# Mutating a nanobody against a metagenomic tail protein

The target is a tail protein from metagenomes, possibly just one domain of it.

Target sequence: MARVTRTITSDAFTDPVKLSGYFNLSISGTWTGTITVQRSFDLGDTWHDVDTFTANTEEYGLEPEHTNAVYYRIGAKSSAFTGGSCNLRLSN

Starting nanobody: QVQLVESGGGLVQPRGSLRLSCAASGFTFSNRLMSWYRQAPGKEREMVSTISSDGRYTNYSDSVKGRFTISRDNAKNTVYLHMNSLKPEDTAVYYCNAGVFRRNPWGQGTQVTVSS

Here is the predicted structure of the unmutated complex.
């Protein structure tokens, strides 16, 4: 089981979390801006955008890769967080 | 409105080749991971391949690795699946998907049938 959380008030990401198979995403709070989910195939050296969110969300994702470590993070890219406080979670 | 339209499926003999295309509109294609999935009758939909938003990183299921190649053209908002050395077990409806989340859009699919 894997889990990462962070409450952000500025441009920042959660710590990386290794995910495979089904996983949960939670975005909550009172905030404005754009939240981005990213994943990495090289242990966090480079990150690739997966999706973006502009509102509170509870969602399921599916990471199909089972044979290599795939890391995820969720947060706000540079200049993407515009106000408030946002609670972020990725878990399975 | 987000649309994904798959094409290029058909009937092909074993060891044949096909190229599938997925034309995307209604979202910023260059910011999205793209994937191909397939579903055979009576089976769950399974991942075939993924490609990162910039095209630099690809993954393949073990069943297709070495035979299929995913690529994308961000200028044309299109993702491709080049299928070589096709086998009867590759018979399925092939879908593209724009992301990894359930809410993410799916196309209507294109049928690939491999038989002699």
């Amino acid at each position: 089981m894997a889990r990462v959380t962070r409450t952000i008030t500025s441009d920042a990401f959660t710590d990386p979390v290794k995910l495979s198979g089904y996983f949960n995403l939670s975005i909550s709070g009172t905030w404005t801006g754009t939240i981005t989910v990213q994943r990495s195939f090289d242990l966090g050296d480079t990150w690739h955008d997966v999706d973006t969110f502009t509102a509170n969300t509870e969602e399921y994702g599916l990471e199909p890769e089972h044979t290599n470590a795939v890391y995820y993070r969720i947060g706000a890219k540079s200049s993407a967080f515009t106000g408030g406080s946002c609670n972020l979670r990725l878990s399975n | 409105q987000v649309q994904l339209v798959e094409s290029g499926g058909g009937l092909v003999q074993p060891r044949g080749s096909l190229r599938l295309s997925c034309a995307a509109s209604g979202f910023t294609f260059s910011n999205r991971l793209m994937s191909w999935y397939r579903q055979a009758p009576g089976k769950e939909r399974e991942m075939v391949s993924t490609i990162s938003s910039d095209g630099r990183y690809t993954n393949y299921s073990d069943s297709v690795k070495g035979r299929f190649t995913i690529s994308r053209d961000n200028a044309k908002n299109t993702v491709y699946l080049h299928m070589n050395s096709l086998k009867p077990e590759d018979t399925a409806v092939y879908y593209c998907n724009a992301g990894v989340f359930r809410r993410n859009p799916w196309g209507q699919g294109t049928q690939v049938t491999v038989s002699s």

All structures and outcomes here are computed predictions, and none has been tested experimentally.

## CDR3 and the strands around target Asp51

Step 1 puts F101Y and N104D into the nanobody's CDR3, and predicted affinity falls. Binder Phe101 originally nestles among target residues that include Phe23, Leu25, Val37 and Phe53, while binder Asn104 hydrogen-bonds to target Asp51. The variant cannot be placed reliably on the target. A hydroxyl may suit that greasy site poorly, and a new carboxylate could repel Asp51.

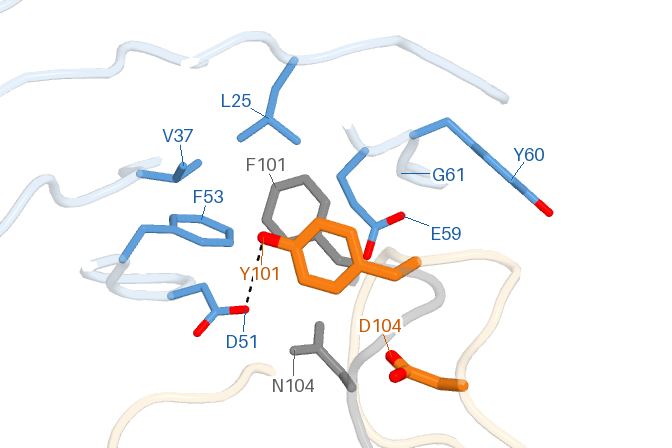
F101Y and N104D near target Leu25, Val37, Asp51 and Phe53, with old side chains in gray, new ones in orange and target residues in blue. In every panel, a dashed line is a polar contact in that particular model; the text follows the consensus of the predictions, so the two can differ.

Step 2 tries L33I and R103T on the starting design and is predicted to diminish binding. Binder Leu33 rests against target Arg39. Binder Arg103 forms a salt bridge with target Asp51, hydrogen-bonds to the Thr52 backbone and lies against Phe53 and Glu59. No dependable pose emerges, so either the altered branching at 33 or the shorter side chain at 103 could be responsible.

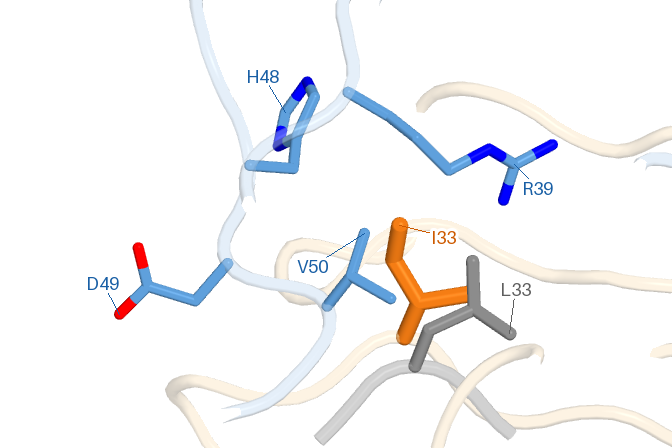
L33I beside target Arg39, His48, Asp49 and Val50.

In step 3, G99R with R103G, the predicted effect is negative. Binder Gly99 only grazes target Val50, and there may be no room for arginine there. Glycine at 103 also gives up the salt bridge to target Asp51. The variant's position is uncertain, and this pair alone cannot separate the two effects.

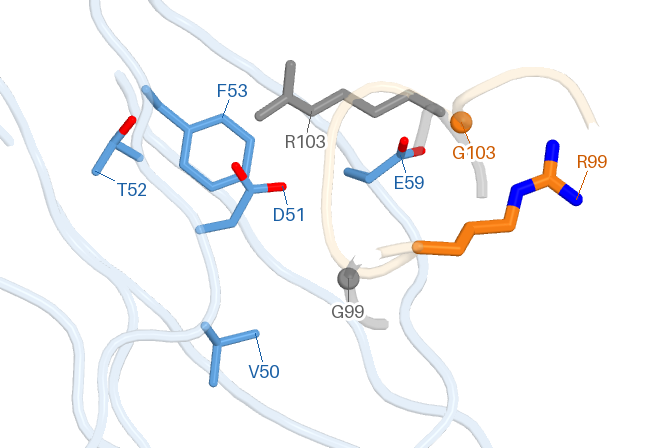
G99R and R103G overlaid on the earlier pose, with target Val50, Asp51, Thr52, Phe53 and Glu59.

## CDR1 and CDR2 near target His48 and Asp49

Step 4 combines L33Y with D54N, giving a nanobody predicted to bind more weakly. Binder Asp54 makes only a glancing contact with target His48, whereas Leu33 sits against target Arg39. An aromatic ring might crowd that spot, though there is no trustworthy pose to confirm it.

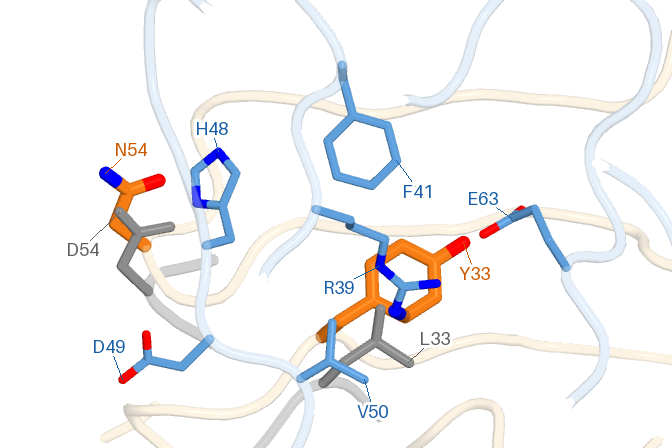
L33Y and D54N with target Arg39, Phe41, His48, Asp49 and Val50.

Step 5 pairs L33Y with R56K, and predicted affinity again falls. Binder Arg56 has no consistent target contact, and the variant finds no clear placement. Replacing the leucine next to target Arg39 is common to this step and the previous one, which casts suspicion on tyrosine at 33. The starting design remains the running best.

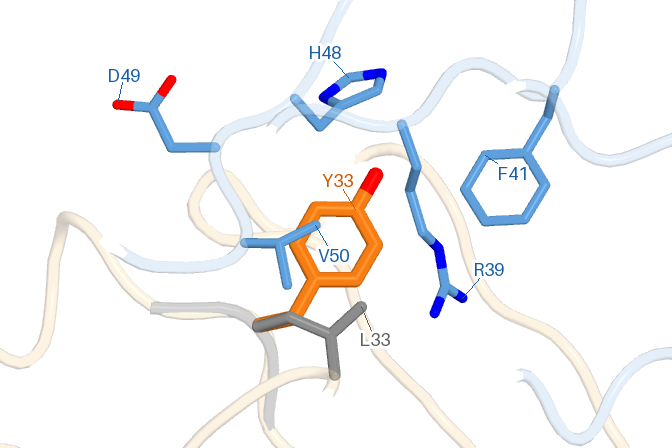
L33Y overlaid on the earlier pose, near target Arg39, Phe41, His48 and Val50.

Step 6 pairs N31H with R56K and is predicted to boost binding greatly. Binder Asn31 only brushes target Asp49, while histidine lightly touches the whole stretch from Asp49 to Thr52. Binder Lys56, like the arginine before it, has no steady partner, and binder Val100 gains contact with target Pro64. Histidine seems the likelier contributor, but it is not tested alone, and such light contacts hardly explain so large a gain. Both mutations enter the running best.

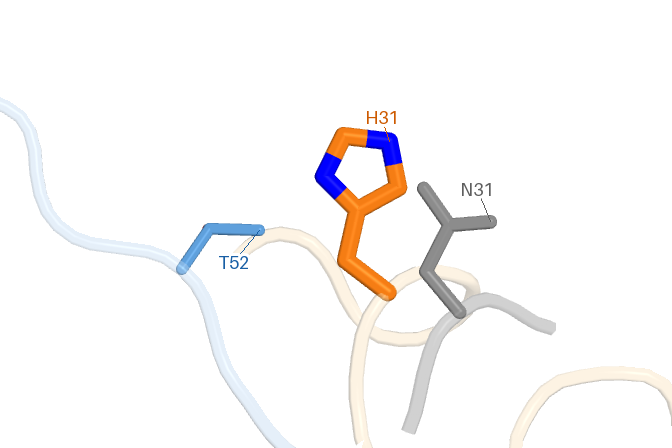
N31H beside target Thr52.

## The loops facing target Phe41, Asp51 and Tyr60

Step 7 introduces Y57L and G99Y, and predicted affinity falls sharply. Binder Tyr57 lies against target Phe41 and His48, ring contacts that leucine may imitate poorly. Binder Gly99 skims target Val50 and Asp51, where tyrosine could be too bulky, as suspected for arginine in step 3. Without a reliable pose, both remain guesses.

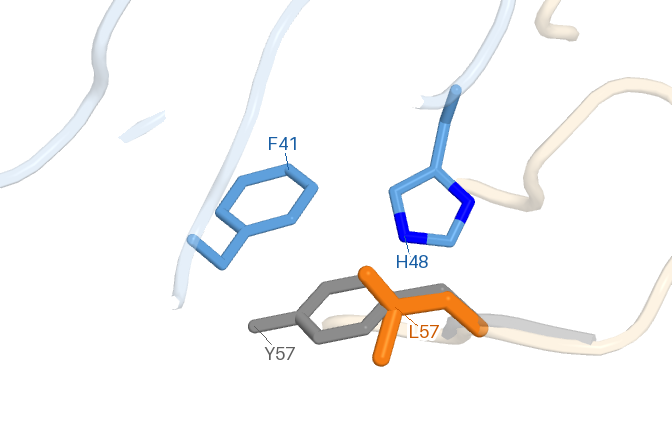
Y57L overlaid on the earlier pose, with target Phe41 and His48.

Step 8, S53Y with R102Y, is predicted to destabilize the complex substantially. Binder residue 53 trades a faint touch on target Asp49 for packing against His48. At binder 102, tyrosine keeps the backbone hydrogen bond to target Tyr60 and adds a backbone bond to Glu59, but loses arginine's packing on Tyr60. Elsewhere, binder Phe101 gains contact with Tyr60, while binder Ser52 and Val100 lose target His48 and Pro64, respectively. These mixed changes do not clearly account for the drop.

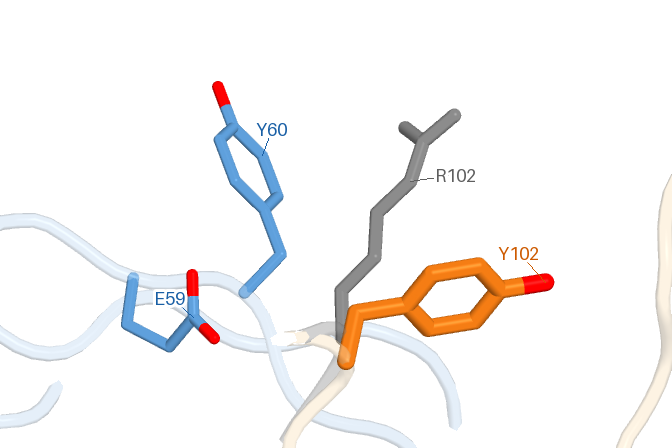
R102Y alongside target Glu59 and Tyr60.

For step 9, R103H and N104R, the predicted effect is strongly negative. Binder His103 still lies against target Phe53 and Glu59 and adds a backbone hydrogen bond to Glu59, but the bonds to Asp51 and Thr52 disappear. Binder Arg104 makes its own salt bridge to Asp51, which asparagine only grazes in the running best. Simply supplying a positive partner for that aspartate therefore seems insufficient.

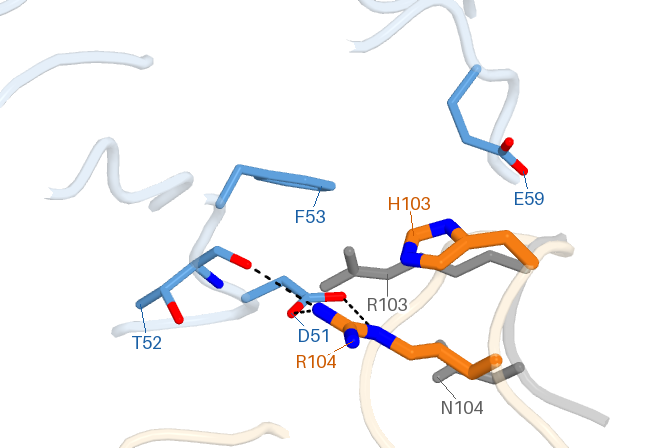
R103H and N104R with target Asp51, Thr52, Phe53 and Glu59.

Step 10 makes R32E and D54I, and the variant is predicted to bind far more weakly. Binder Arg32 leans on target Asp51 and forms a salt bridge with it, so glutamate would plausibly turn attraction into repulsion. Isoleucine meanwhile replaces a polar residue at the fringe of target His48. No convincing pose results, and the step 6 design remains the running best.

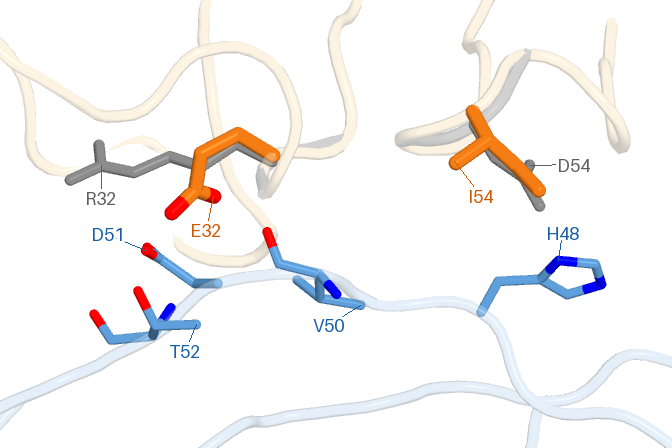
R32E and D54I overlaid on the earlier pose, near target His48, Val50, Asp51 and Thr52.

## The patch around target Phe23 and Pro64

Step 11 brings in S53D and V100I, and predicted affinity rises. Where serine scarcely reaches the target, binder Asp53 packs against target His48 and hydrogen-bonds to both His48 and the Asp49 backbone, despite the like charge of Asp49 nearby. Binder Ile100 keeps valine's contacts with target Phe23 and Val50 and its backbone bond to Leu62, but touches Tyr72 in place of Pro64.

The surroundings adjust too. Binder Met47, Asn59 and Phe101 gain packing on target Leu62, Pro64 and Tyr60, respectively, while binder Leu33, Thr50 and Ser52 each lose a contact. New hydrogen bonds and a fuller hydrophobic fit could both help, and both mutations are carried forward.

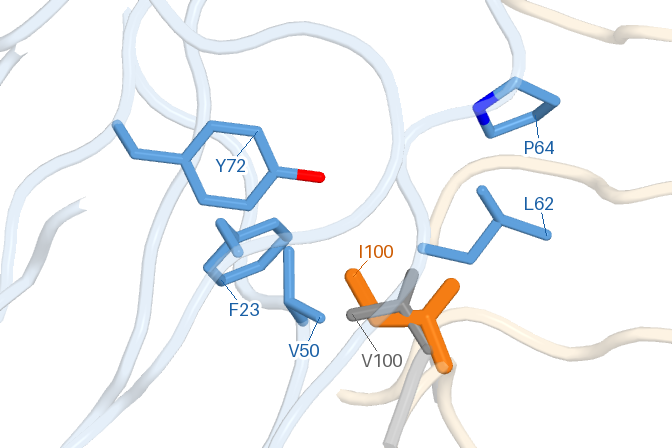
V100I among target Phe23, Val50, Leu62, Pro64 and Tyr72.

Step 12 applies D53S and I100D and is predicted to diminish binding severely. Restoring serine removes the carboxylate that bonds to target His48 and Asp49, while binder Asp100 would bring a charge among target Phe23, Val50 and Tyr72. The nanobody has no well-defined placement. Since earlier designs tolerate serine at 53, burying that charge is the more likely problem.

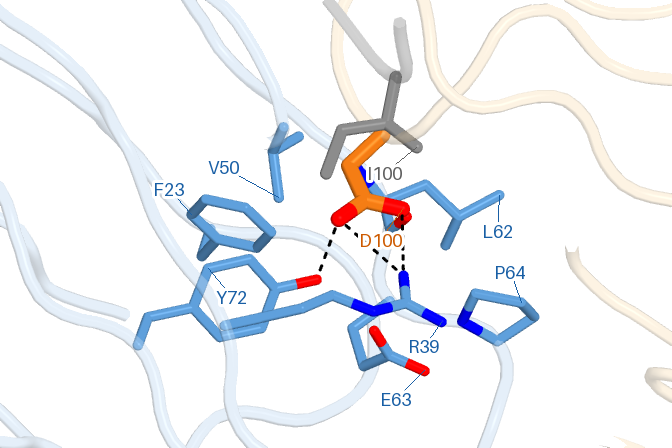
I100D with target Phe23, Arg39, Val50, Leu62 and Tyr72.

Step 13, N59W with R103G, is predicted to stabilize the complex. Binder Asn59 touches target Pro64 and hydrogen-bonds to Glu65, whereas tryptophan gives up the bond and packs against both. Binder Gly103 loses all of arginine's side-chain contacts, including the salt bridge to target Asp51, and makes a backbone hydrogen bond to Glu59. Binder Asp53 also gains packing on target Asp49.

The broad indole surface may outweigh those losses, or glycine may let CDR3 settle more comfortably. Arg103 is evidently dispensable in this setting, which points toward G99R as the trouble in step 3, although the backgrounds differ. Both mutations join the running best.

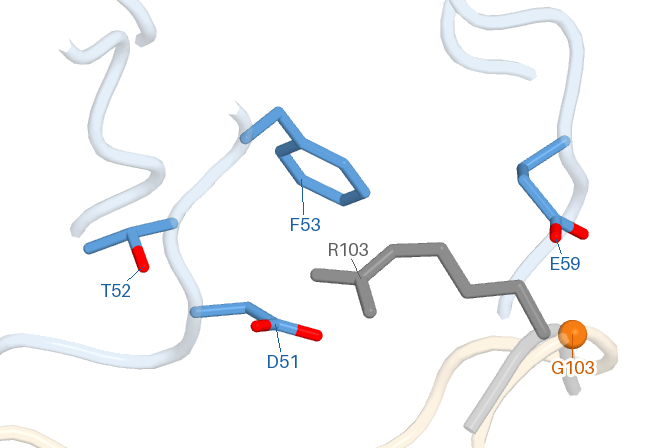
R103G beside target Asp51, Thr52, Phe53 and Glu59.

With W59A and I100V in step 14, predicted affinity falls steeply. Binder Ala59 loses target Pro64 and only just reaches Glu65. Binder Val100 retains target Phe23, Val50 and the Leu62 backbone bond, but misses Tyr72. Binder His31 and Asp53 also lose contacts with target Asp49, though binder Leu33 and Thr50 regain their packing. Reduced coverage of this patch is a reasonable explanation, with neither mutation isolated.

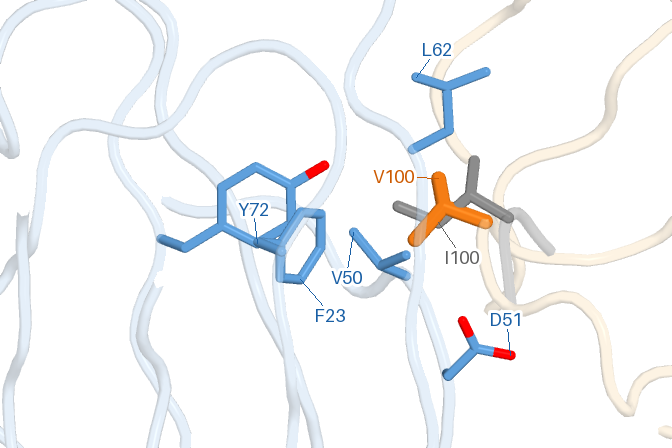
I100V among target Phe23, Val50, Asp51, Leu62 and Tyr72.

## The polar stretch at target His48 and its hydrophobic neighbors

Step 15 tests R32H and D53R, with a strongly negative predicted effect. Histidine is shorter than arginine and mostly neutral, so it is unlikely to preserve binder Arg32's salt bridge to target Asp51. Arginine at 53 might seem a good match for target Asp49, but it probably cannot reproduce aspartate's compact hydrogen bonding around His48. The pose is too uncertain to tell which matters more.

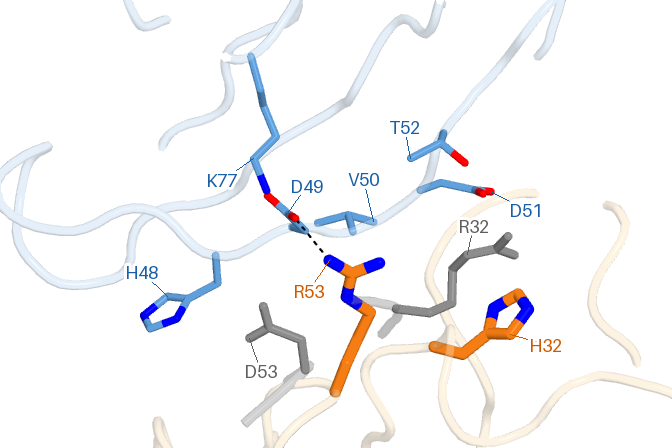
D53R and R32H near target His48, Asp49, Asp51 and Lys77.

Step 16 uses D53L and N104Y and is predicted to destabilize the complex greatly. Leucine's side chain cannot make binder Asp53's hydrogen bonds to target His48 and Asp49. Tyrosine may be too large to replace binder Asn104 in its bond to target Asp51. Both are inferences from the old contacts, because the variant does not settle into a credible position.

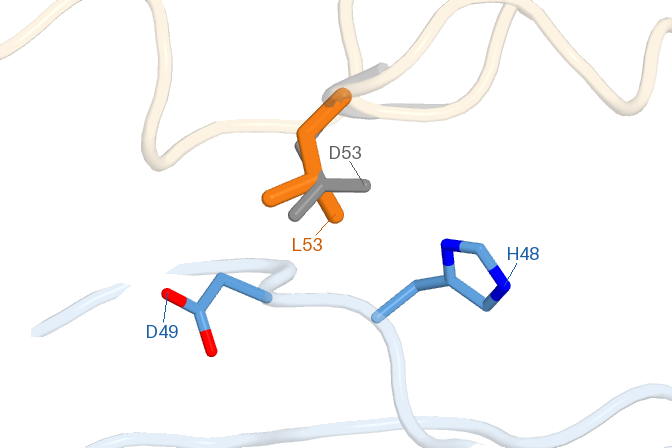
D53L overlaid on the earlier pose, beside target His48 and Asp49.

The step 17 variant, carrying D53R and I100L, is predicted to bind much more weakly. Arginine again displaces the aspartate bonded to target His48. Leucine is about as hydrophobic as binder Ile100, but its branching may fit target Phe23, Val50 and Tyr72 less well. There is no reliable pose, and since D53R also features in step 15, leucine cannot be singled out.

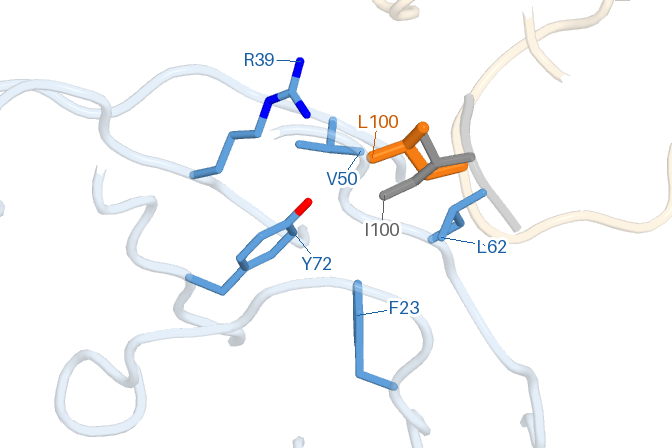
I100L with target Phe23, Arg39, Val50, Leu62 and Tyr72.

Step 18 makes Y57F and F101Y, and predicted affinity falls a long way. One hydroxyl leaves the binder ring beside target Phe41 and His48, and another appears on the ring surrounded by target Phe23, Leu25, Val37 and Phe53. As in step 1, the nanobody's placement becomes uncertain. That repetition suggests the hydrophobic site disfavors tyrosine, although F101Y is never tested alone.

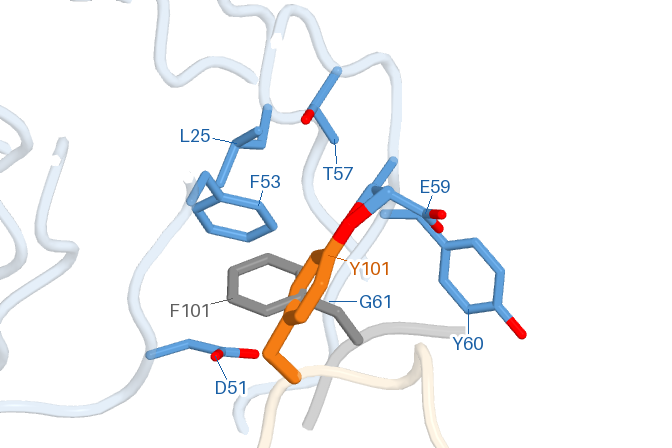
F101Y near target Leu25, Asp51, Phe53, Glu59 and Tyr60.

## The whole interface

The best design overall comes from step 13. It carries N31H, S53D, R56K, N59W, V100I and R103G, has a confidently modelled interface, and is predicted to bind far more tightly than the starting nanobody.

Final sequence: QVQLVESGGGLVQPRGSLRLSCAASGFTFSHRLMSWYRQAPGKEREMVSTISDDGKYTWYSDSVKGRFTISRDNAKNTVYLHMNSLKPEDTAVYYCNAGIFRGNPWGQGTQVTVSS

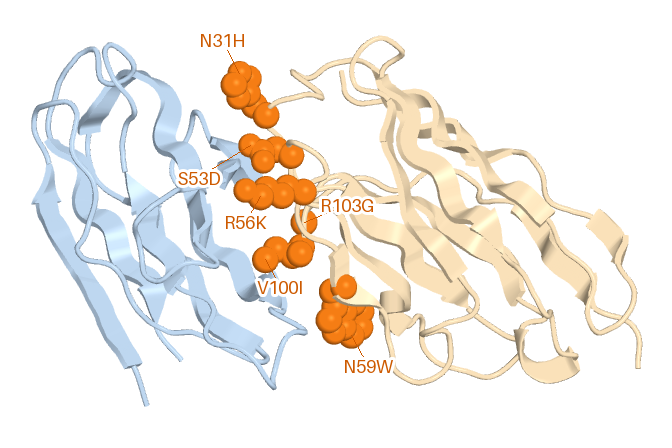
The final complex, with the target in pale blue, the binder in pale orange and side chains that differ from the start as orange spheres.

The predictions favor a hydrophobic center in CDR3: phenylalanine at binder 101 against target Phe23, Leu25, Val37 and Phe53, and isoleucine at 100 against target Phe23, Val50 and Tyr72. Backbone hydrogen bonds from binder 100, 102 and 103 fasten the loop to target Leu62, Tyr60 and Glu59. Binder Arg102 adds packing, while glycine can suffice at 103.

Around that center, they favor aromatic binder residues, with Tyr57 on target Phe41 and His48, and Trp59 on target Pro64 and Glu65. Framework Met47 covers target Leu62 and Pro64. The target's polar stretch is best matched by binder His31 and Asp53 around target His48 and Asp49, and by binder Arg32 and Asn104 at target Asp51.

The predictions disfavor variants with a hydroxyl on the ring at binder 101, a charge at 100, bulk at 99, tyrosine at 33, alanine at 59, larger side chains at 53 or 104, or loss of Arg32. Every step changes two residues, so each of these single-position preferences remains an inference.